Biochemist: The target is translation initiation factor IF-2 subunit beta from Candidatus Aenigmatarchaeota archaeon.

Target sequence: MKYEELLDEAFKKITKKESGDRFSPPQPEIEIEGEKTLVKNFLKIAEYIKRDPKHFSKYLMKSLASSGEINNGVLVFFSKLKREQITNRIEAYIKSYVICKFCKEPDTKLEKKDRIYIIKCEACGATYGAEG

Starting minibinder: SEELLKDYLEFAADKIKLMAEIDAQMKKEIGELKAKIGEKAPKEFEEKASEMIFKMNVIFNRFNYLLRRMKKKIN

Structure prediction before any mutation:
Amino acid sequence: MKYEELLDEAFKKITKKESGDRFSPPQPEIEIEGEKTLVKNFLKIAEYIKRDPKHFSKYLMKSLASSGEINNGVLVFFSKLKREQITNRIEAYIKSYVICKFCKEPDTKLEKKDRIYIIKCEACGATYGAEG
Amino acid sequence: SEELLKDYLEFAADKIKLMAEIDAQMKKEIGELKAKIGEKAPKEFEEKASEMIFKMNVIFNRFNYLLRRMKKKIN
Repeated sequence: MKYEELLDEAFKKITKKESGDRFSPPQPEIEIEGEKTLVKNFLKIAEYIKRDPKHFSKYLMKSLASSGEINNGVLVFFSKLKREQITNRIEAYIKSYVICKFCKEPDTKLEKKDRIYIIKCEACGATYGAEG
Repeated sequence: SEELLKDYLEFAADKIKLMAEIDAQMKKEIGELKAKIGEKAPKEFEEKASEMIFKMNVIFNRFNYLLRRMKKKIN
């Protein structure tokens, strides 16, 4: 049996064992309060994806072109933003910083080493640089 | 439970068997690739061989990760 066929067979066995663990981050709970937009469950989302709320919020503020702060687990944007805008940027963050680019599993950690962010996948052991 | 332990041991045996087959086949195909392009395209050979080794290590680590998770469920 050829090498690539053996790899595919092994991946099938691995995937079959993992099928019961669905990755489904909490949906953002959005509230507009005057000229501010709140993500009320922001800390719960950050904890689910296992990311530092400061790194996650900094990415969102930059990509949505809005300043903000974290208050008691709520991310507050100092501008009016639509739910779709926030949801799309959260999905982009997860794709770029949480999902392993090699095995596509969400079991990763983000570490800062010497001013460089590094993603380490706990499912496949891959380590690679992240921008951020 | 005894069913969880049996499932763990069967998956561990699958890992041992499959990883041995993968390692043996990888070494065979790296050798064939070296004979084919090792002199005329040595950088291409090194890149392809490194990719093959990397893919094997990805599979090995995923097996071990799942075995650790399964063992936690037993305990």

Structural biologist: All structures and binding effects discussed here are computed, not measured.

Biochemist: What does Q25→F do in the binder's first helix?

Structural biologist: Predicted binding is greatly reduced. Q25 lies against target K2, Y3 and L6, whereas the variant cannot be placed reliably. A rigid ring may fit poorly where a flexible, polar side chain sat. The starting sequence remains the working design.

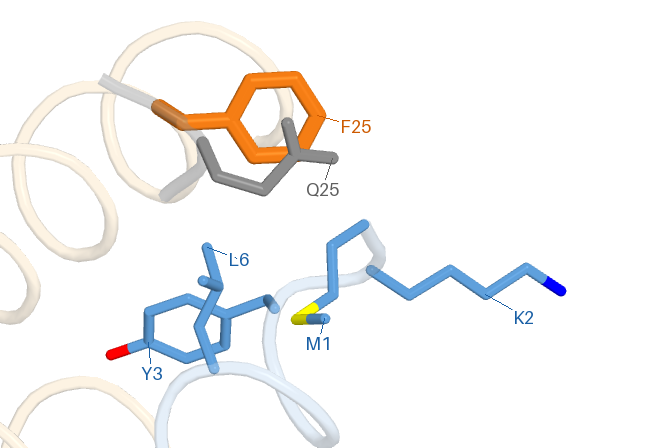
Q25→F overlaid on the earlier pose, with the old side chain gray, the new one orange and target M1, K2, Y3 and L6 blue. Here and below, any dashes link polar atoms that lie close in one sampled model; a bond that most other predictions lack is treated as absent in the text.

Biochemist: And I22→L, a turn earlier?

Structural biologist: Predicted binding is essentially unchanged. Both isomers touch target Y3, L6 and L7, suggesting that this hydrophobic patch accepts either shape. I22 stays.

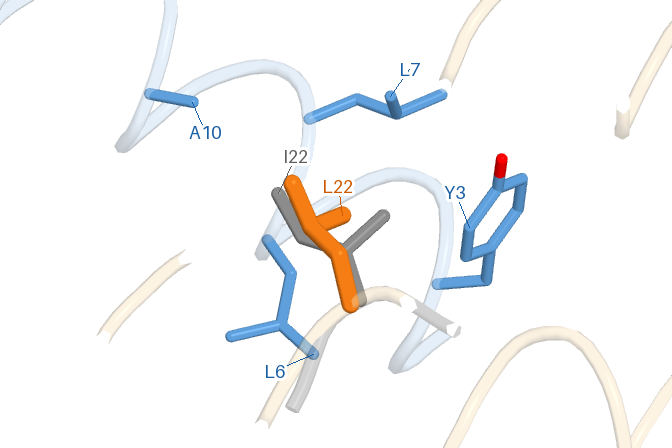
I22→L beside target Y3, L6, L7 and A10.

Biochemist: What about L18→V in the same helix?

Structural biologist: The calculation has no real preference, so L18 stays. The shorter valine still reaches target K13 but loses E9, and binder E21 loses target L6. Those contacts seem dispensable.

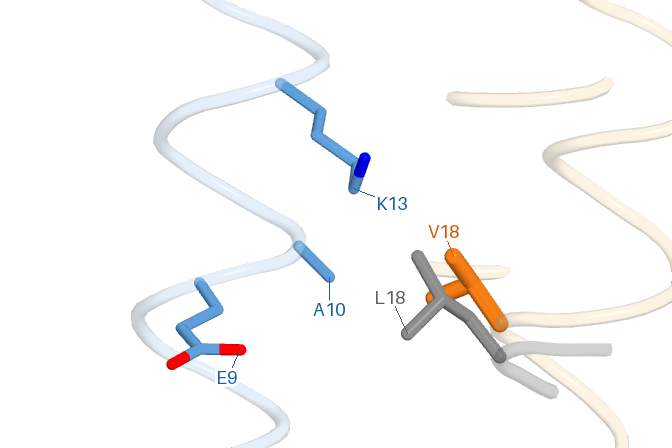
L18→V with target E9, A10 and K13.

Biochemist: How does Y65→I fare in the second helix?

Structural biologist: It is about as likely to bind, by the model. Isoleucine keeps the contact with target A123 but gives up tyrosine's hydrogen bond to D107. Binder F54 and N61 also lose target F102 and C124, respectively. A new salt bridge from binder R69 to target D107 may compensate. Y65 is retained.

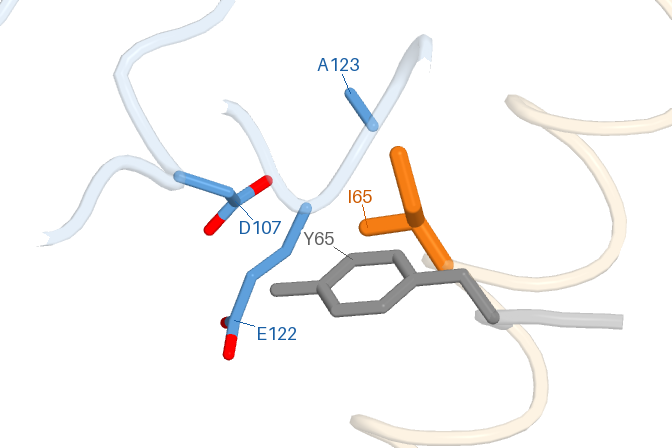
Y65→I near target D107, E122 and A123.

Biochemist: Back in the first helix, M26→I?

Structural biologist: That is expected to be a weaker binder and is dropped. M26 rests against target Y3, while the variant's placement is uncertain. Perhaps flexible methionine fits against the ring better than branched isoleucine.

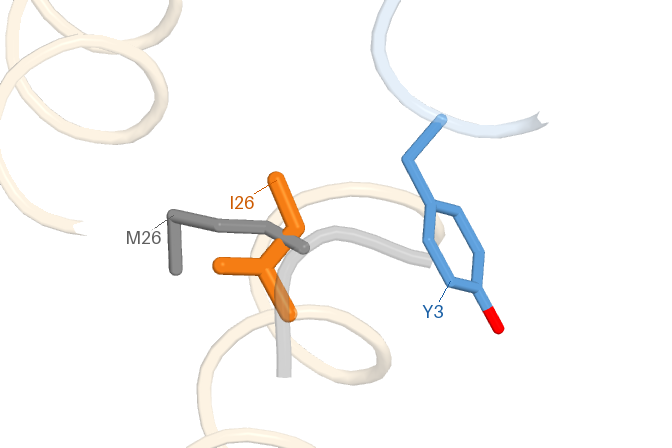
M26→I next to target Y3.

Biochemist: What happens with R62→L in the second helix?

Structural biologist: It is predicted to boost binding greatly and enters the working design. Arginine forms salt bridges with target E18 and E105, plus a backbone hydrogen bond with A123. Leucine loses these but still nestles among target F11, I14, C103, A123 and C124. This largely nonpolar pocket probably suits leucine because burying a charge can cost more than salt bridges repay.

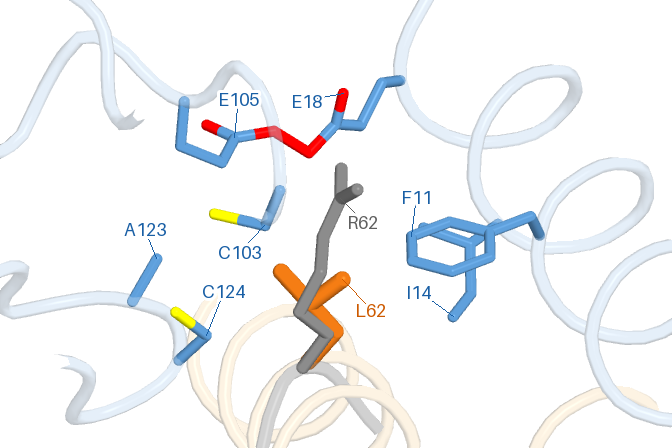
R62→L among target F11, I14, E18, C103, E105, A123 and C124.

Biochemist: And next door, N61→M?

Structural biologist: The calculation strongly disfavors it, so N61 stays. Asparagine touches target C124 and hydrogen-bonds to its backbone. Methionine lacks the amide, a plausible cause, although the variant has no dependable structure to inspect.

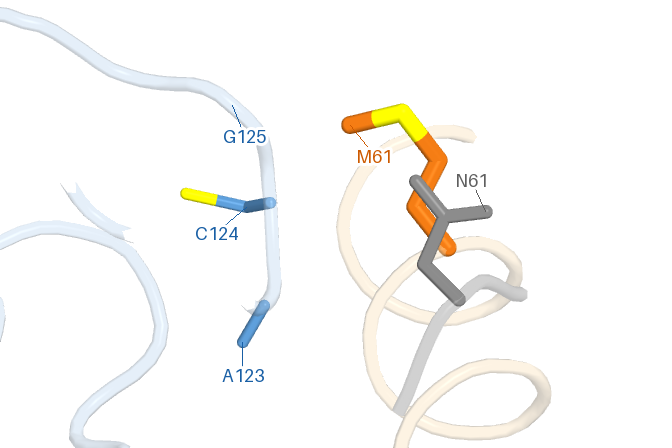
N61→M by target A123, C124 and G125.

Biochemist: What does M52→Y do, earlier in that helix?

Structural biologist: Predicted binding holds level, and M52 stays. Either residue touches target Y3 and hydrogen-bonds to it through the binder's backbone. Binder L18 and Q25 gain contacts with target A10 and K2, respectively, possibly offset by binder E21 approaching the like-charged target E9.

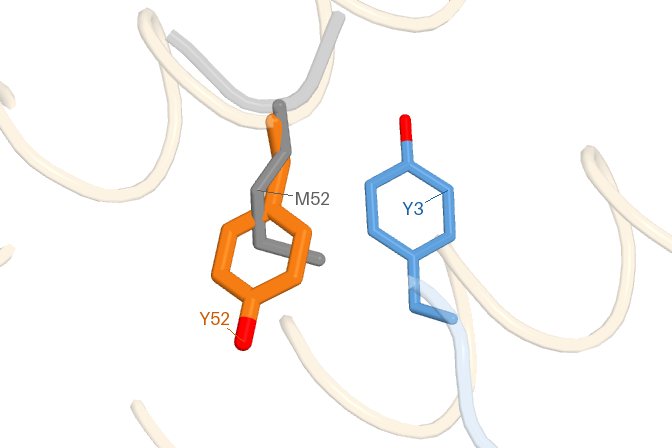
M52→Y alongside target Y3.

Biochemist: What about N61→F?

Structural biologist: It is far less likely to bind, by the model, and is discarded. Phenylalanine makes no lasting target contact to replace the hydrogen bond to C124. Binder F54 also loses target F102 and A126, and binder M56 loses its backbone bond to target Y3. Both hydrophobic replacements point to a need for the small polar amide.

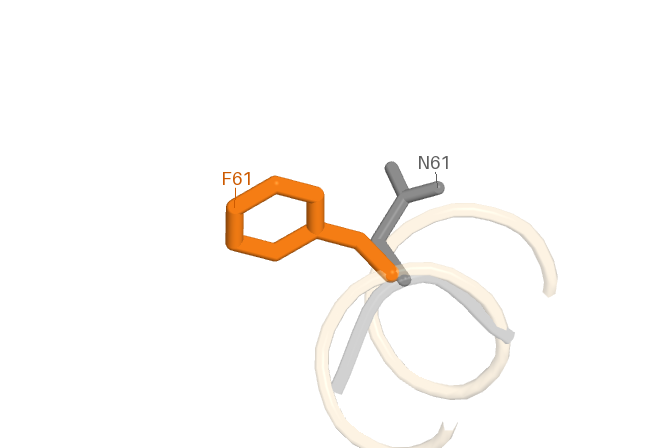
N61→F with the old binder overlaid on the new pose and no target residue near enough to draw.

Biochemist: How does E29→A/V58→N turn out, with a substitution in each helix?

Structural biologist: Predicted binding falls sharply, and neither is kept. E29 lies against target Y3 and hydrogen-bonds to its backbone, while alanine hardly reaches it. V58 meets target C124, which polar asparagine only grazes. Binder L18 gains target A10, apparently too little to compensate. Either substitution could be responsible.

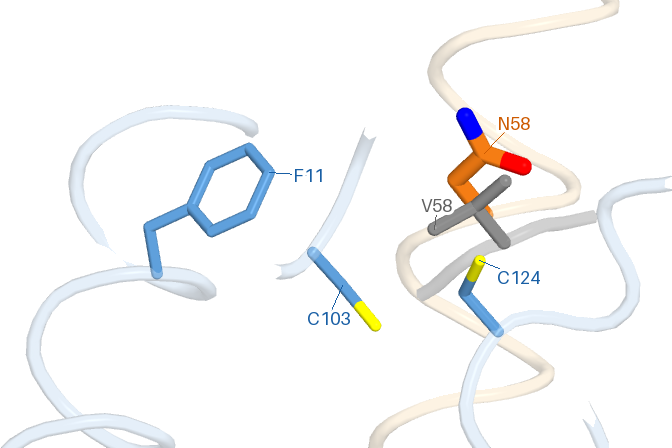
V58→N near target F11, C103 and C124.

Biochemist: And M52→F/F54→Y, both in the second helix?

Structural biologist: The pair is predicted to diminish binding and is set aside. F52 preserves methionine's contacts with target Y3, but Y54 only brushes target F102 and A126, where F54 sat snugly. Binder V58 loses target C124, while binder L18 gains target A10. The added hydroxyl may disturb a nonpolar fit, though this step doesn't isolate it.

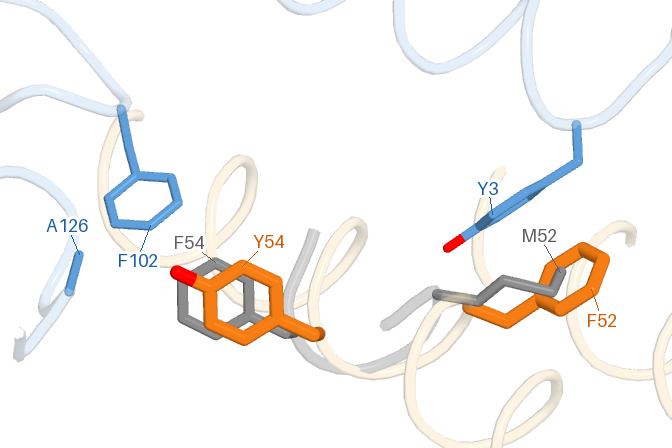
M52→F/F54→Y with target Y3, F102 and A126.

Biochemist: What comes of I59→V in that helix?

Structural biologist: The calculation is roughly indifferent, and I59 stays. The smaller valine keeps target F11 but loses A10 and I14. Binder L62 also loses target F11, A123 and C124, while binder L18 gains target A10. The contacts don't explain why these losses cost so little.

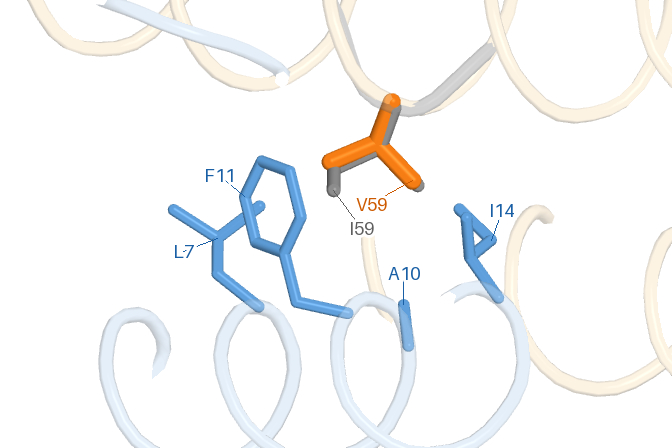
I59→V facing target L7, A10, F11 and I14.

Biochemist: What about M56→R/V58→I nearby?

Structural biologist: Predicted binding is improved, and both join the working design. R56 keeps the backbone hydrogen bond to target Y3, I58 still touches target C124, and binder F54 loses target A126. Isoleucine might fill space better, or arginine might complement the target's acidic first helix. The contacts establish neither idea, and the credit belongs to the pair.

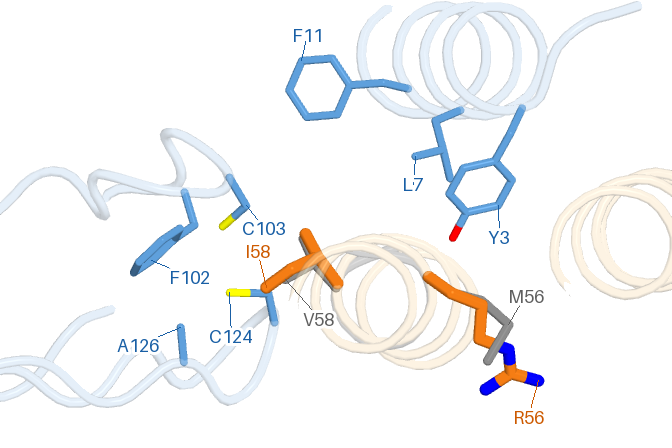
M56→R/V58→I amid target Y3, L7, F11, F102, C103, C124 and A126.

Biochemist: In the first helix, how does I22→K/Q25→W do?

Structural biologist: It is expected to be a much weaker binder and is not kept. I22 touches target Y3, L6 and L7, and Q25 touches Y3 and L6, but the variant has no trustworthy placement. A charge on that hydrophobic patch could be costly, as could another large ring at position 25.

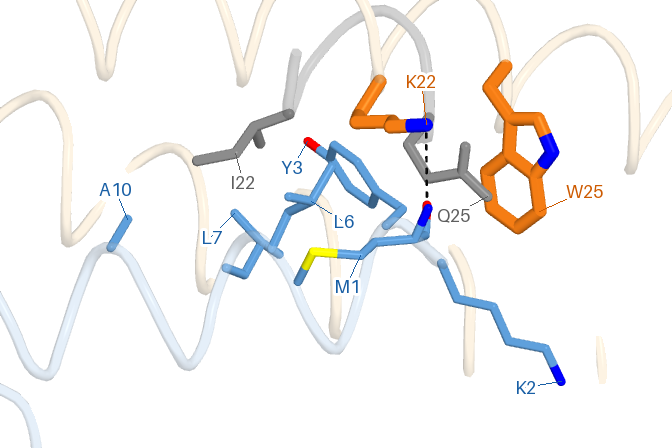
I22→K/Q25→W beside target M1, K2, Y3, L6, L7 and A10.

Biochemist: And M52→Y on the current working design?

Structural biologist: Again, predicted binding is about the same. The contact and backbone hydrogen bond with target Y3 persist, as suits a bond that needs no particular side chain. M52 remains.

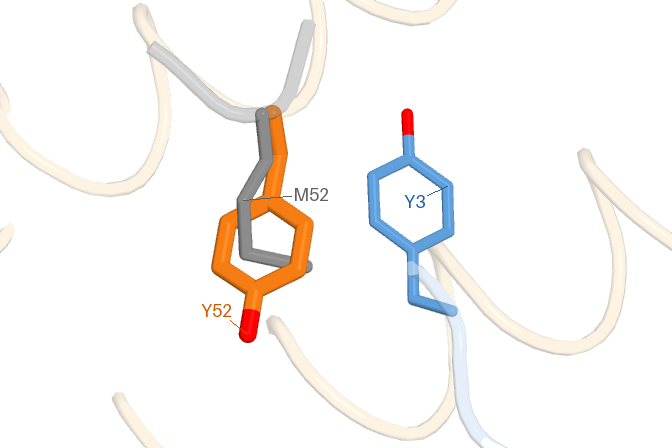
M52→Y with target Y3.

Biochemist: What does E21→K/E29→I do along the first helix?

Structural biologist: It is neither favored nor disfavored by the calculation, so both glutamates stay. K21 touches target L6 as E21 did. I29 still leans on target Y3, though the hydrogen bonds to Y3 from binder positions 29 and 56 disappear. Covering Y3 may matter more than those bonds.

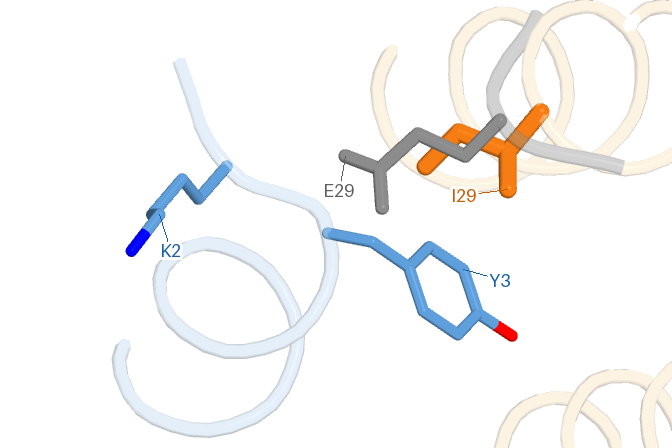
E29→I near target K2 and Y3.

Biochemist: And L66→H, toward the end of the second helix?

Structural biologist: It is more likely to bind, by the model, and is carried forward. Leucine contacts target I14, K17 and E18. Histidine keeps I14 and trades the others for hydrogen bonds to target S19 and E105, while binder M70 also gains S19. A polar ring seems well suited to this border between hydrophobic and polar surface.

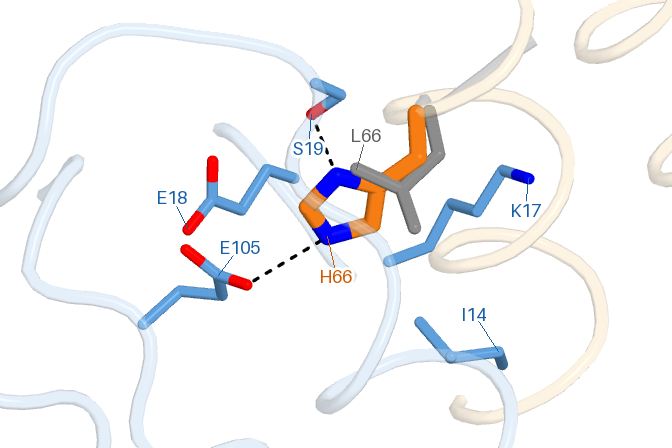
L66→H among target I14, K17, E18, S19 and E105.

Biochemist: Which design comes out best overall?

Structural biologist: The one carrying M56→R/V58→I/R62→L/L66→H. It is expected to be a much stronger binder than the start, and its interface is modelled with confidence.

Final sequence: SEELLKDYLEFAADKIKLMAEIDAQMKKEIGELKAKIGEKAPKEFEEKASEMIFKRNIIFNLFNYHLRRMKKKIN

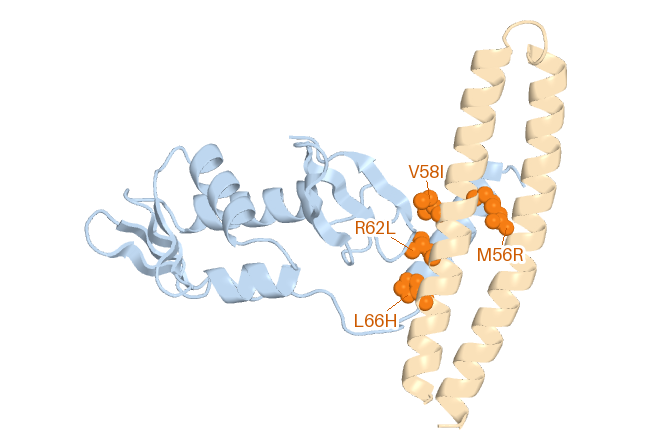
The final complex, with the target pale blue, the binder pale orange and the side chains changed from the start as orange spheres.

Biochemist: So what does this target want from a binder?

Structural biologist: The predictions favor a nonpolar center with well-placed polar groups around it. Binder position 62 prefers leucine to arginine in the pocket around target F11, I14 and C124, flanked by aliphatic residues at 58 and 59. I58 is favored together with R56. Around that center, binder N61 bonds to the backbone of target C124, binder H66 bonds to target S19 and E105, and binder F54 meets target F102.

At the target's Y3, L6 and L7 patch, the predictions favor isoleucine or leucine at binder position 22, glutamine at 25, methionine at 26 and probably enough bulk at 29 to reach Y3. Positions 18, 52, 59 and 65 tolerate the single substitutions tried.

They argue against phenylalanine at 25, isoleucine at 26 and large hydrophobic residues at 61. Lysine at 22, tryptophan at 25, alanine at 29, tyrosine at 54 and asparagine at 58 also look worth avoiding, though that evidence comes only from paired substitutions.